Side-chain replacements in a minibinder against a DUF4935 domain-containing protein

A surface that mixes exposed hydrocarbon with charged side chains poses a double problem: a binder must cover the nonpolar groups without stranding the charges away from water or a partner. The site considered here, on a DUF4935 domain-containing protein from Nostocales, presented such a surface to a helical minibinder of 81 residues. All structures and binding outcomes were computed, and none was tested by experiment.

Target sequence: MIIYLETNSIMAIAKGRNKELEDFVYHSSGNLKFVIPSICLMETLVAIEREEKRSQSFSQTIQIEMNEGKRNKGLTNSQSFANYLELCLIDYGKVLRDFRKRFLNILEYLKNHCELIEPSIKMLEATLTNPLLPGKNQKRDDFILQVILAHAENNLSINKAFFSENTKEFGNTNIQQILANLGINYFSKIPNLEGWLNKQ

Starting binder sequence: SALTFDDQMAIFDAARKDEDAFQALIDRAESLASKDPDNLRVFNLVIQNYKDADDDDPEDNKAFLIAQLYLIVAQLERELQ

In the starting model, the binder's first helix lay against target Leu41, Met42 and Leu45. Its third and fourth helices covered target Ile121, Leu124 and Leu128, with the fourth also reaching Ile39 and Phe143. Each variant was made from the running best, initially this design, and compared with it.

Against the target, the L71T form was predicted to perform better than the running best. In the binder's fourth helix, Leu71 had rested against target Pro119, Ile121 and Leu124. Threonine kept Pro119 and Leu124 but exchanged Ile121 for Ser120. A small, partly polar side chain may have suited this target loop in that setting, although the contacts did not establish a cause. L71T was carried forward.

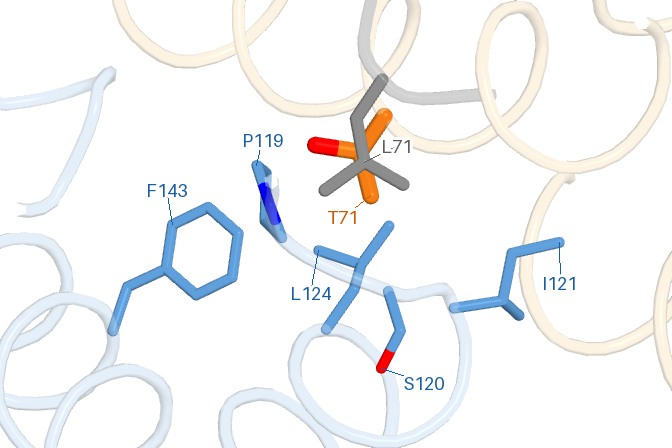
L71T is shown near target Pro119, Ser120, Ile121 and Leu124, with the old side chain gray, the new one orange and target residues blue. Only one of the repeated predictions is pictured each time, with dashes for its possible hydrogen bonds; some don't hold up in repeat predictions, and the text doesn't count them.

V42F, when compared with the running best, produced far looser predicted binding. Val42, in the binder's third helix, had nestled against target Ile121, Leu124 and Glu125, and phenylalanine additionally reached Leu128. However, binder Arg41 lost its salt bridge to target Glu125, while binder Val46 and Asn49 lost their packing against target Leu124 and Leu128, respectively. The ring probably crowded its neighbours off the surface, and valine was retained.

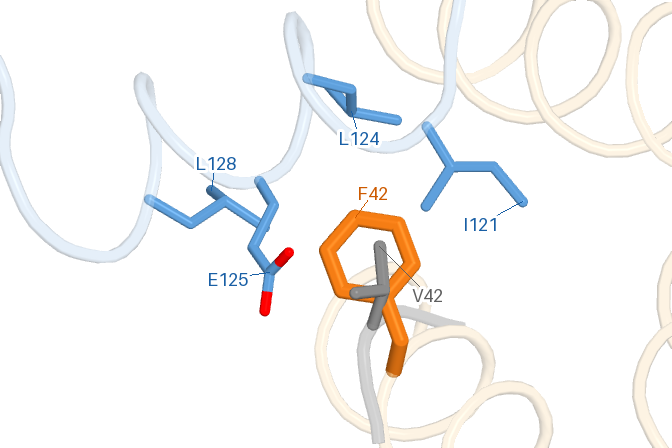
V42F is shown with target Ile121, Leu124, Glu125 and Leu128.

The M9F/D57M variant was about equal to the running best in modelled binding and was set aside. In the first helix, binder Met9 had contacted target Leu41 and Leu45, whereas phenylalanine kept only Leu45. In a binder loop, Asp57 had formed a salt bridge with target Arg50, which methionine merely grazed. Target Met42 also exchanged binder Tyr70 for Arg16 and Ala63 as partners, so gains may have offset losses.

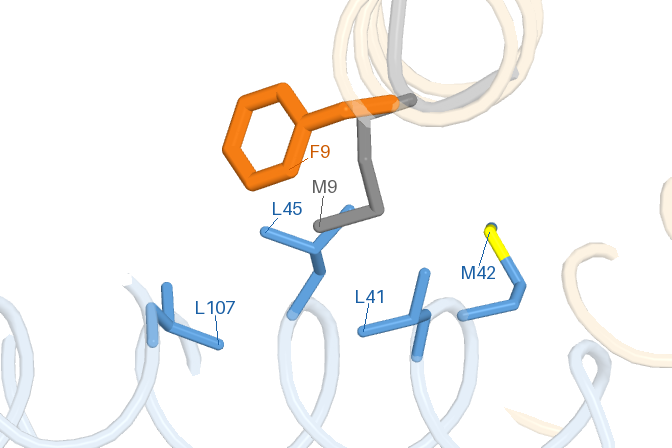
M9F is shown with target Leu41, Met42, Leu45 and Leu107.

Modelling Q8E/A63V suggested essentially unchanged binding, and neither replacement was kept. Binder Gln8 had only brushed target Ser38, Met42 and Glu118, and glutamate placed a like charge beside Glu118. In the fourth helix, valine turned the marginal contact of binder Ala63 with target Val46 into close packing. Repulsion and added burial might have cancelled, or both might have mattered little.

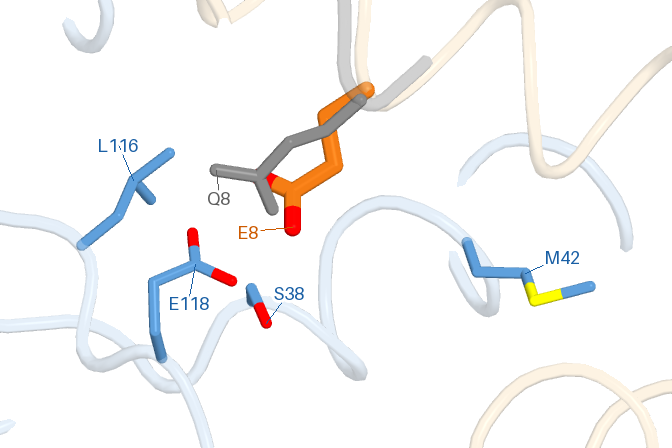
Q8E is shown with target Ser38, Met42, Leu116 and Glu118.

When V46S/Y70L was examined, predicted binding was enhanced. Binder Val46, in the third helix, had lain against target Leu124, and binder Tyr70, in the fourth, against target Met42; both smaller successors made only glancing contact. Elsewhere, binder Phe5 gained target Ser38, binder Phe12 gained target Val46, and binder Asp54 formed a hydrogen bond to target Asn137. Binder Asn49 and Thr71 lost packing against target Lys139 and Leu124, respectively. Reduced bulk may have let the helices settle differently, but neither replacement could be credited alone. Both joined L71T in the running best.

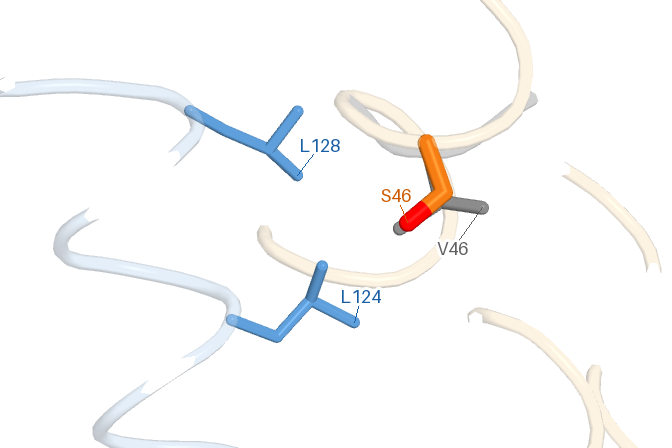
V46S is shown with target Leu124 and Leu128.

Per the model, S46A probably did not alter affinity. Binder Ser46 had skimmed target Leu124 and Leu128, and alanine skimmed only Leu128. The hydroxyl therefore seemed dispensable, although serine remained in the running best.

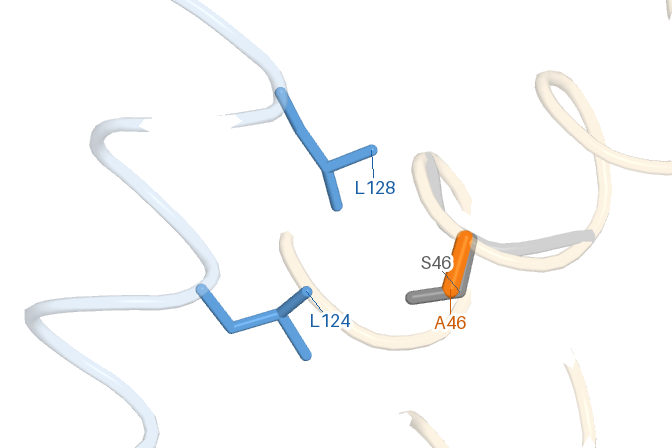
S46A is shown with target Leu124 and Leu128.

The F5N form was predicted to perform on a par with the running best. In the first helix, binder Phe5 had covered target Ser38, Leu41 and Leu116. Asparagine retained only Leu116, and the hydrogen bond from binder Asp54 to target Asn137 disappeared. The contacts did not explain why these losses were tolerated. Phenylalanine stayed.

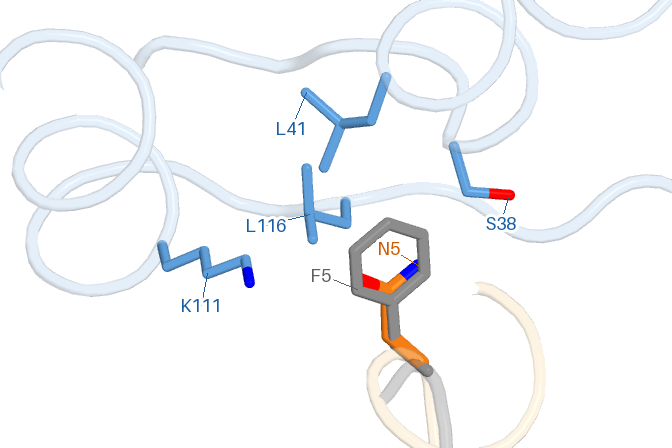
F5N is shown with target Ser38, Leu41, Lys111 and Leu116.

Q8R/R78H produced computed binding comparable to that of the running best and was not adopted. Target Glu118 had accepted a hydrogen bond from binder Gln8 and formed a salt bridge with binder Arg78 in the fourth helix. In the variant, binder Arg8 lay along that glutamate and paired with its charge, while His78 had no lasting contact. The salt bridge had in effect moved between helices.

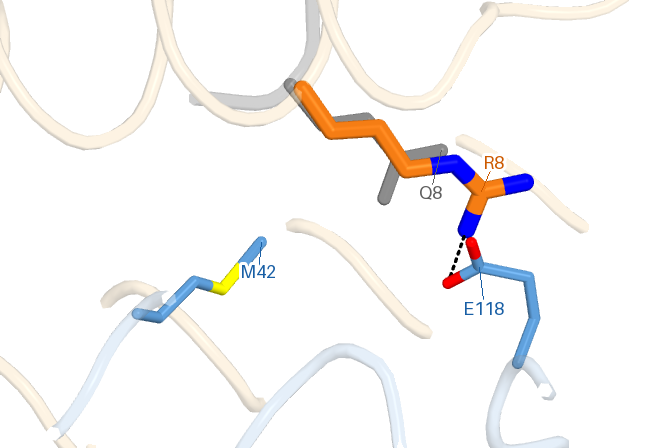
Q8R is shown with target Met42 and Glu118.

The F64E/Q68W variant was much like the running best in predicted binding. In the fourth helix, binder Phe64 had sat among target Ile39, Lys139, Arg140 and Phe143, whereas glutamate made only a hydrogen bond to the Arg140 backbone. One turn along, binder Gln68 had contacted target Leu124, and tryptophan extended this to Leu128, Lys139 and Phe143. The indole plausibly restored some of the lost aromatic coverage. The pair was not carried forward.

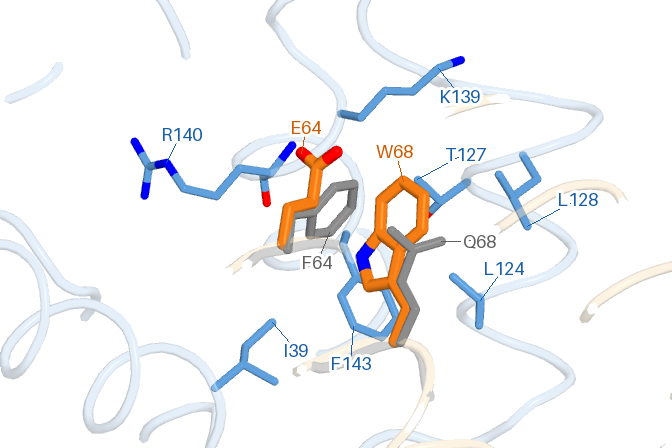
F64E/Q68W is shown with target Ile39, Leu124, Leu128, Lys139, Arg140 and Phe143.

Modelling R78F suggested unchanged binding. The salt bridge from binder Arg78 to target Glu118 was lost, and phenylalanine found no stable partner. Exposed ion pairs often contribute little because water competes for both charges, which may have applied here. Arginine was kept.

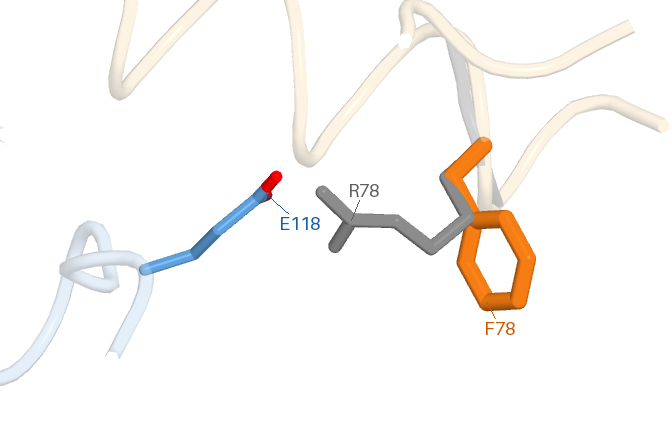
R78F is shown with target Glu118.

When V42I was examined, predicted binding was largely unaffected. Like binder Val42, isoleucine lay against target Ile121, Leu124 and Glu125. The position apparently had room for one more carbon, in contrast to a phenyl ring, but drew no benefit from it. The running best stood.

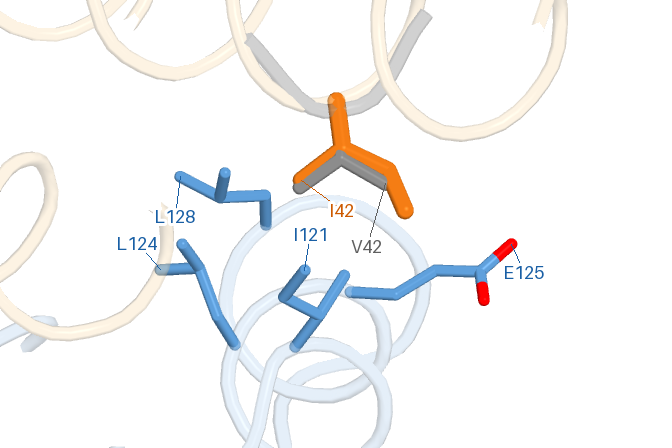
V42I is shown with target Ile121, Leu124, Glu125 and Leu128.

Per the model, R78K probably left affinity as it was. Lysine preserved the charge of binder Arg78 but did not sustain its salt bridge to target Glu118, again suggesting that this pairing was dispensable. The replacement was not kept.

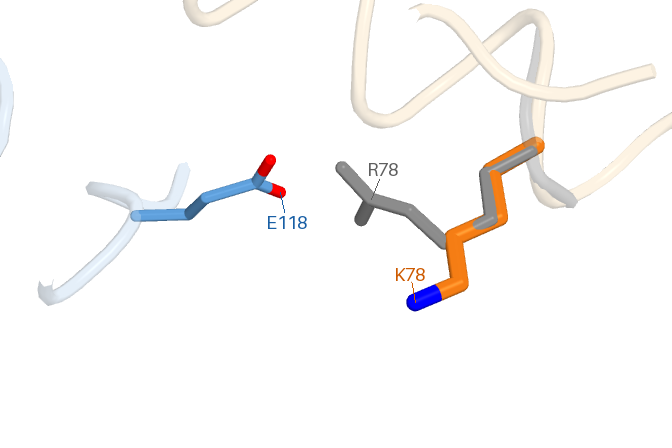
R78K is shown with target Glu118.

Against the target, the V42T form was predicted to perform about as well as the running best. Threonine, close in shape to binder Val42, maintained the contacts with target Ile121, Leu124 and Glu125 despite its hydroxyl. Compact shape thus appeared to matter more than strict hydrophobicity. Valine remained.

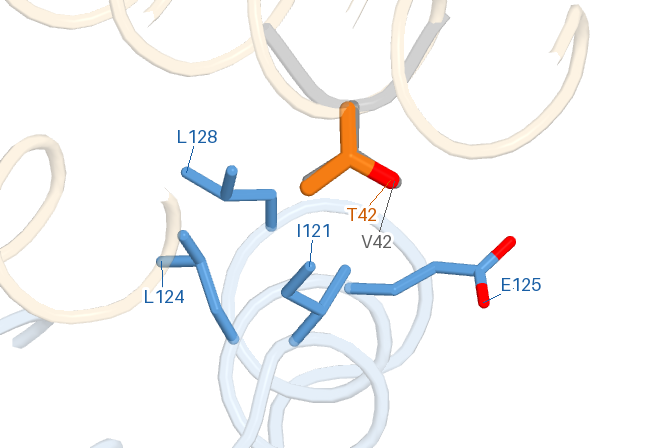
V42T is shown with target Ile121, Leu124, Glu125 and Leu128.

M9I/R78K, compared with the running best, produced roughly equivalent modelled binding and was set aside. Binder Met9 had spanned target Leu41, Met42 and Leu45, but the shorter, branched isoleucine reached only Leu45. Binder Lys78 again failed to hold target Glu118, and binder Asp54 lost its hydrogen bond to target Asn137. The reach of methionine did not seem essential.

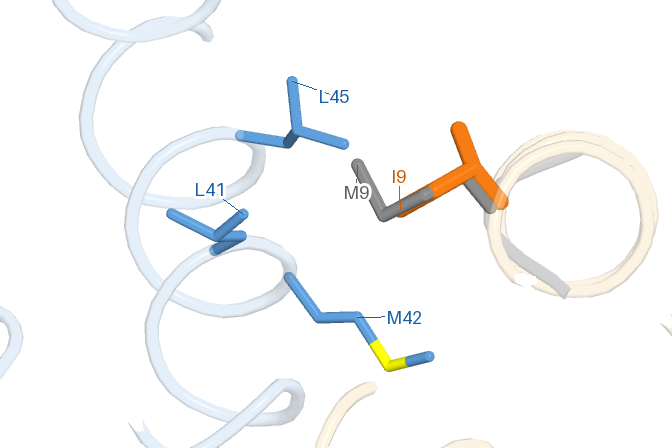
M9I is shown with target Leu41, Met42 and Leu45.

The M9I/T71L variant was little different from the running best in predicted binding and was not adopted. Binder Ile9 again kept only target Leu45. Binder Thr71 had contacted target Pro119 and Ser120, and the restored leucine added Ile121, Leu124 and Phe143. The earlier advantage of threonine may have depended on the surroundings before V46S/Y70L, or the accompanying M9I may have obscured it.

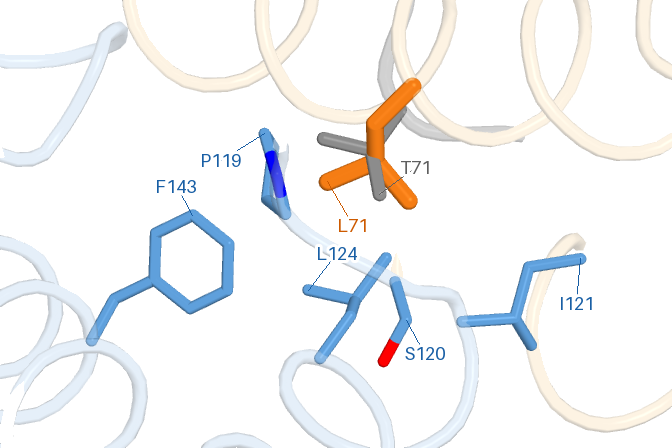
T71L is shown with target Pro119, Ser120, Ile121, Leu124 and Phe143.

Modelling K17Y/D38E suggested no appreciable change in binding, and neither replacement was kept. In the first helix, binder Lys17 had formed a salt bridge with target Glu49. Tyrosine instead lay against that glutamate and hydrogen-bonded to it, perhaps an even exchange. Binder position 38, in the third helix, made no persistent contact with either acid in place, and the hydrogen bond from binder Asp54 to target Asn137 was lost.

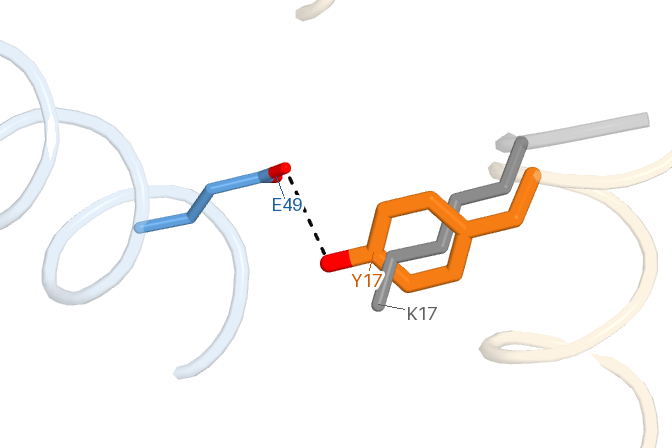
K17Y is shown with target Glu49.

The best design overall was V46S/Y70L/L71T. It was predicted to bind far better than the starting design, and its interface was modelled with confidence.

Final binder sequence: SALTFDDQMAIFDAARKDEDAFQALIDRAESLASKDPDNLRVFNLSIQNYKDADDDDPEDNKAFLIAQLLTIVAQLERELQ

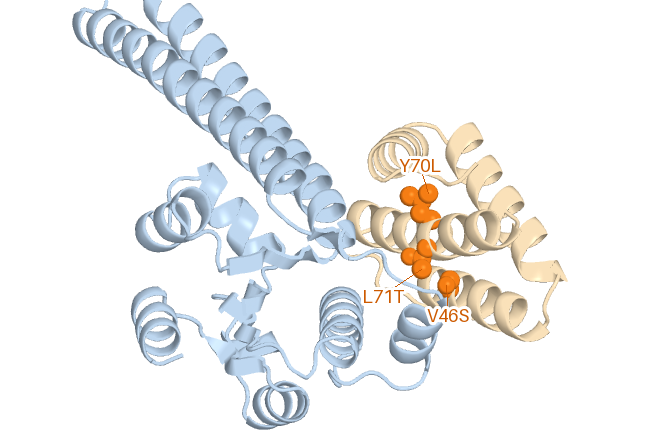
The whole final complex is shown with the target pale blue, the binder pale orange and the V46S/Y70L/L71T side chains as orange spheres.

Taken together, the predictions favored broad nonpolar coverage without crowding. Binder Phe5, Met9 and Phe12 covered the target patch around Leu41, Met42 and Leu45, although position 5 accepted asparagine and position 9 other hydrophobic residues. Binder Val42, Leu45, Ile72 and Leu76 covered target Ile121, Leu124 and Leu128. Binder Phe64 supplied a ring near target Phe143, and its loss was tolerated alongside tryptophan at position 68. Around these patches, binder Arg16, Lys17 and Arg41 met target acids, while binder Asp6, Asp54, Glu59 and Asp60 met target bases. Most of these positions were never varied, so their importance was inferred from contacts alone.

The predictions also favored serine or alanine at binder position 46 together with leucine at 70, and threonine at 71, although that preference appeared to depend on context. Binder positions 8 and 78, near target Glu118, were permissive. Binder position 42 called for a compact, β-branched side chain such as valine, isoleucine or threonine, and a bulky aromatic ring there was the clearest thing to avoid.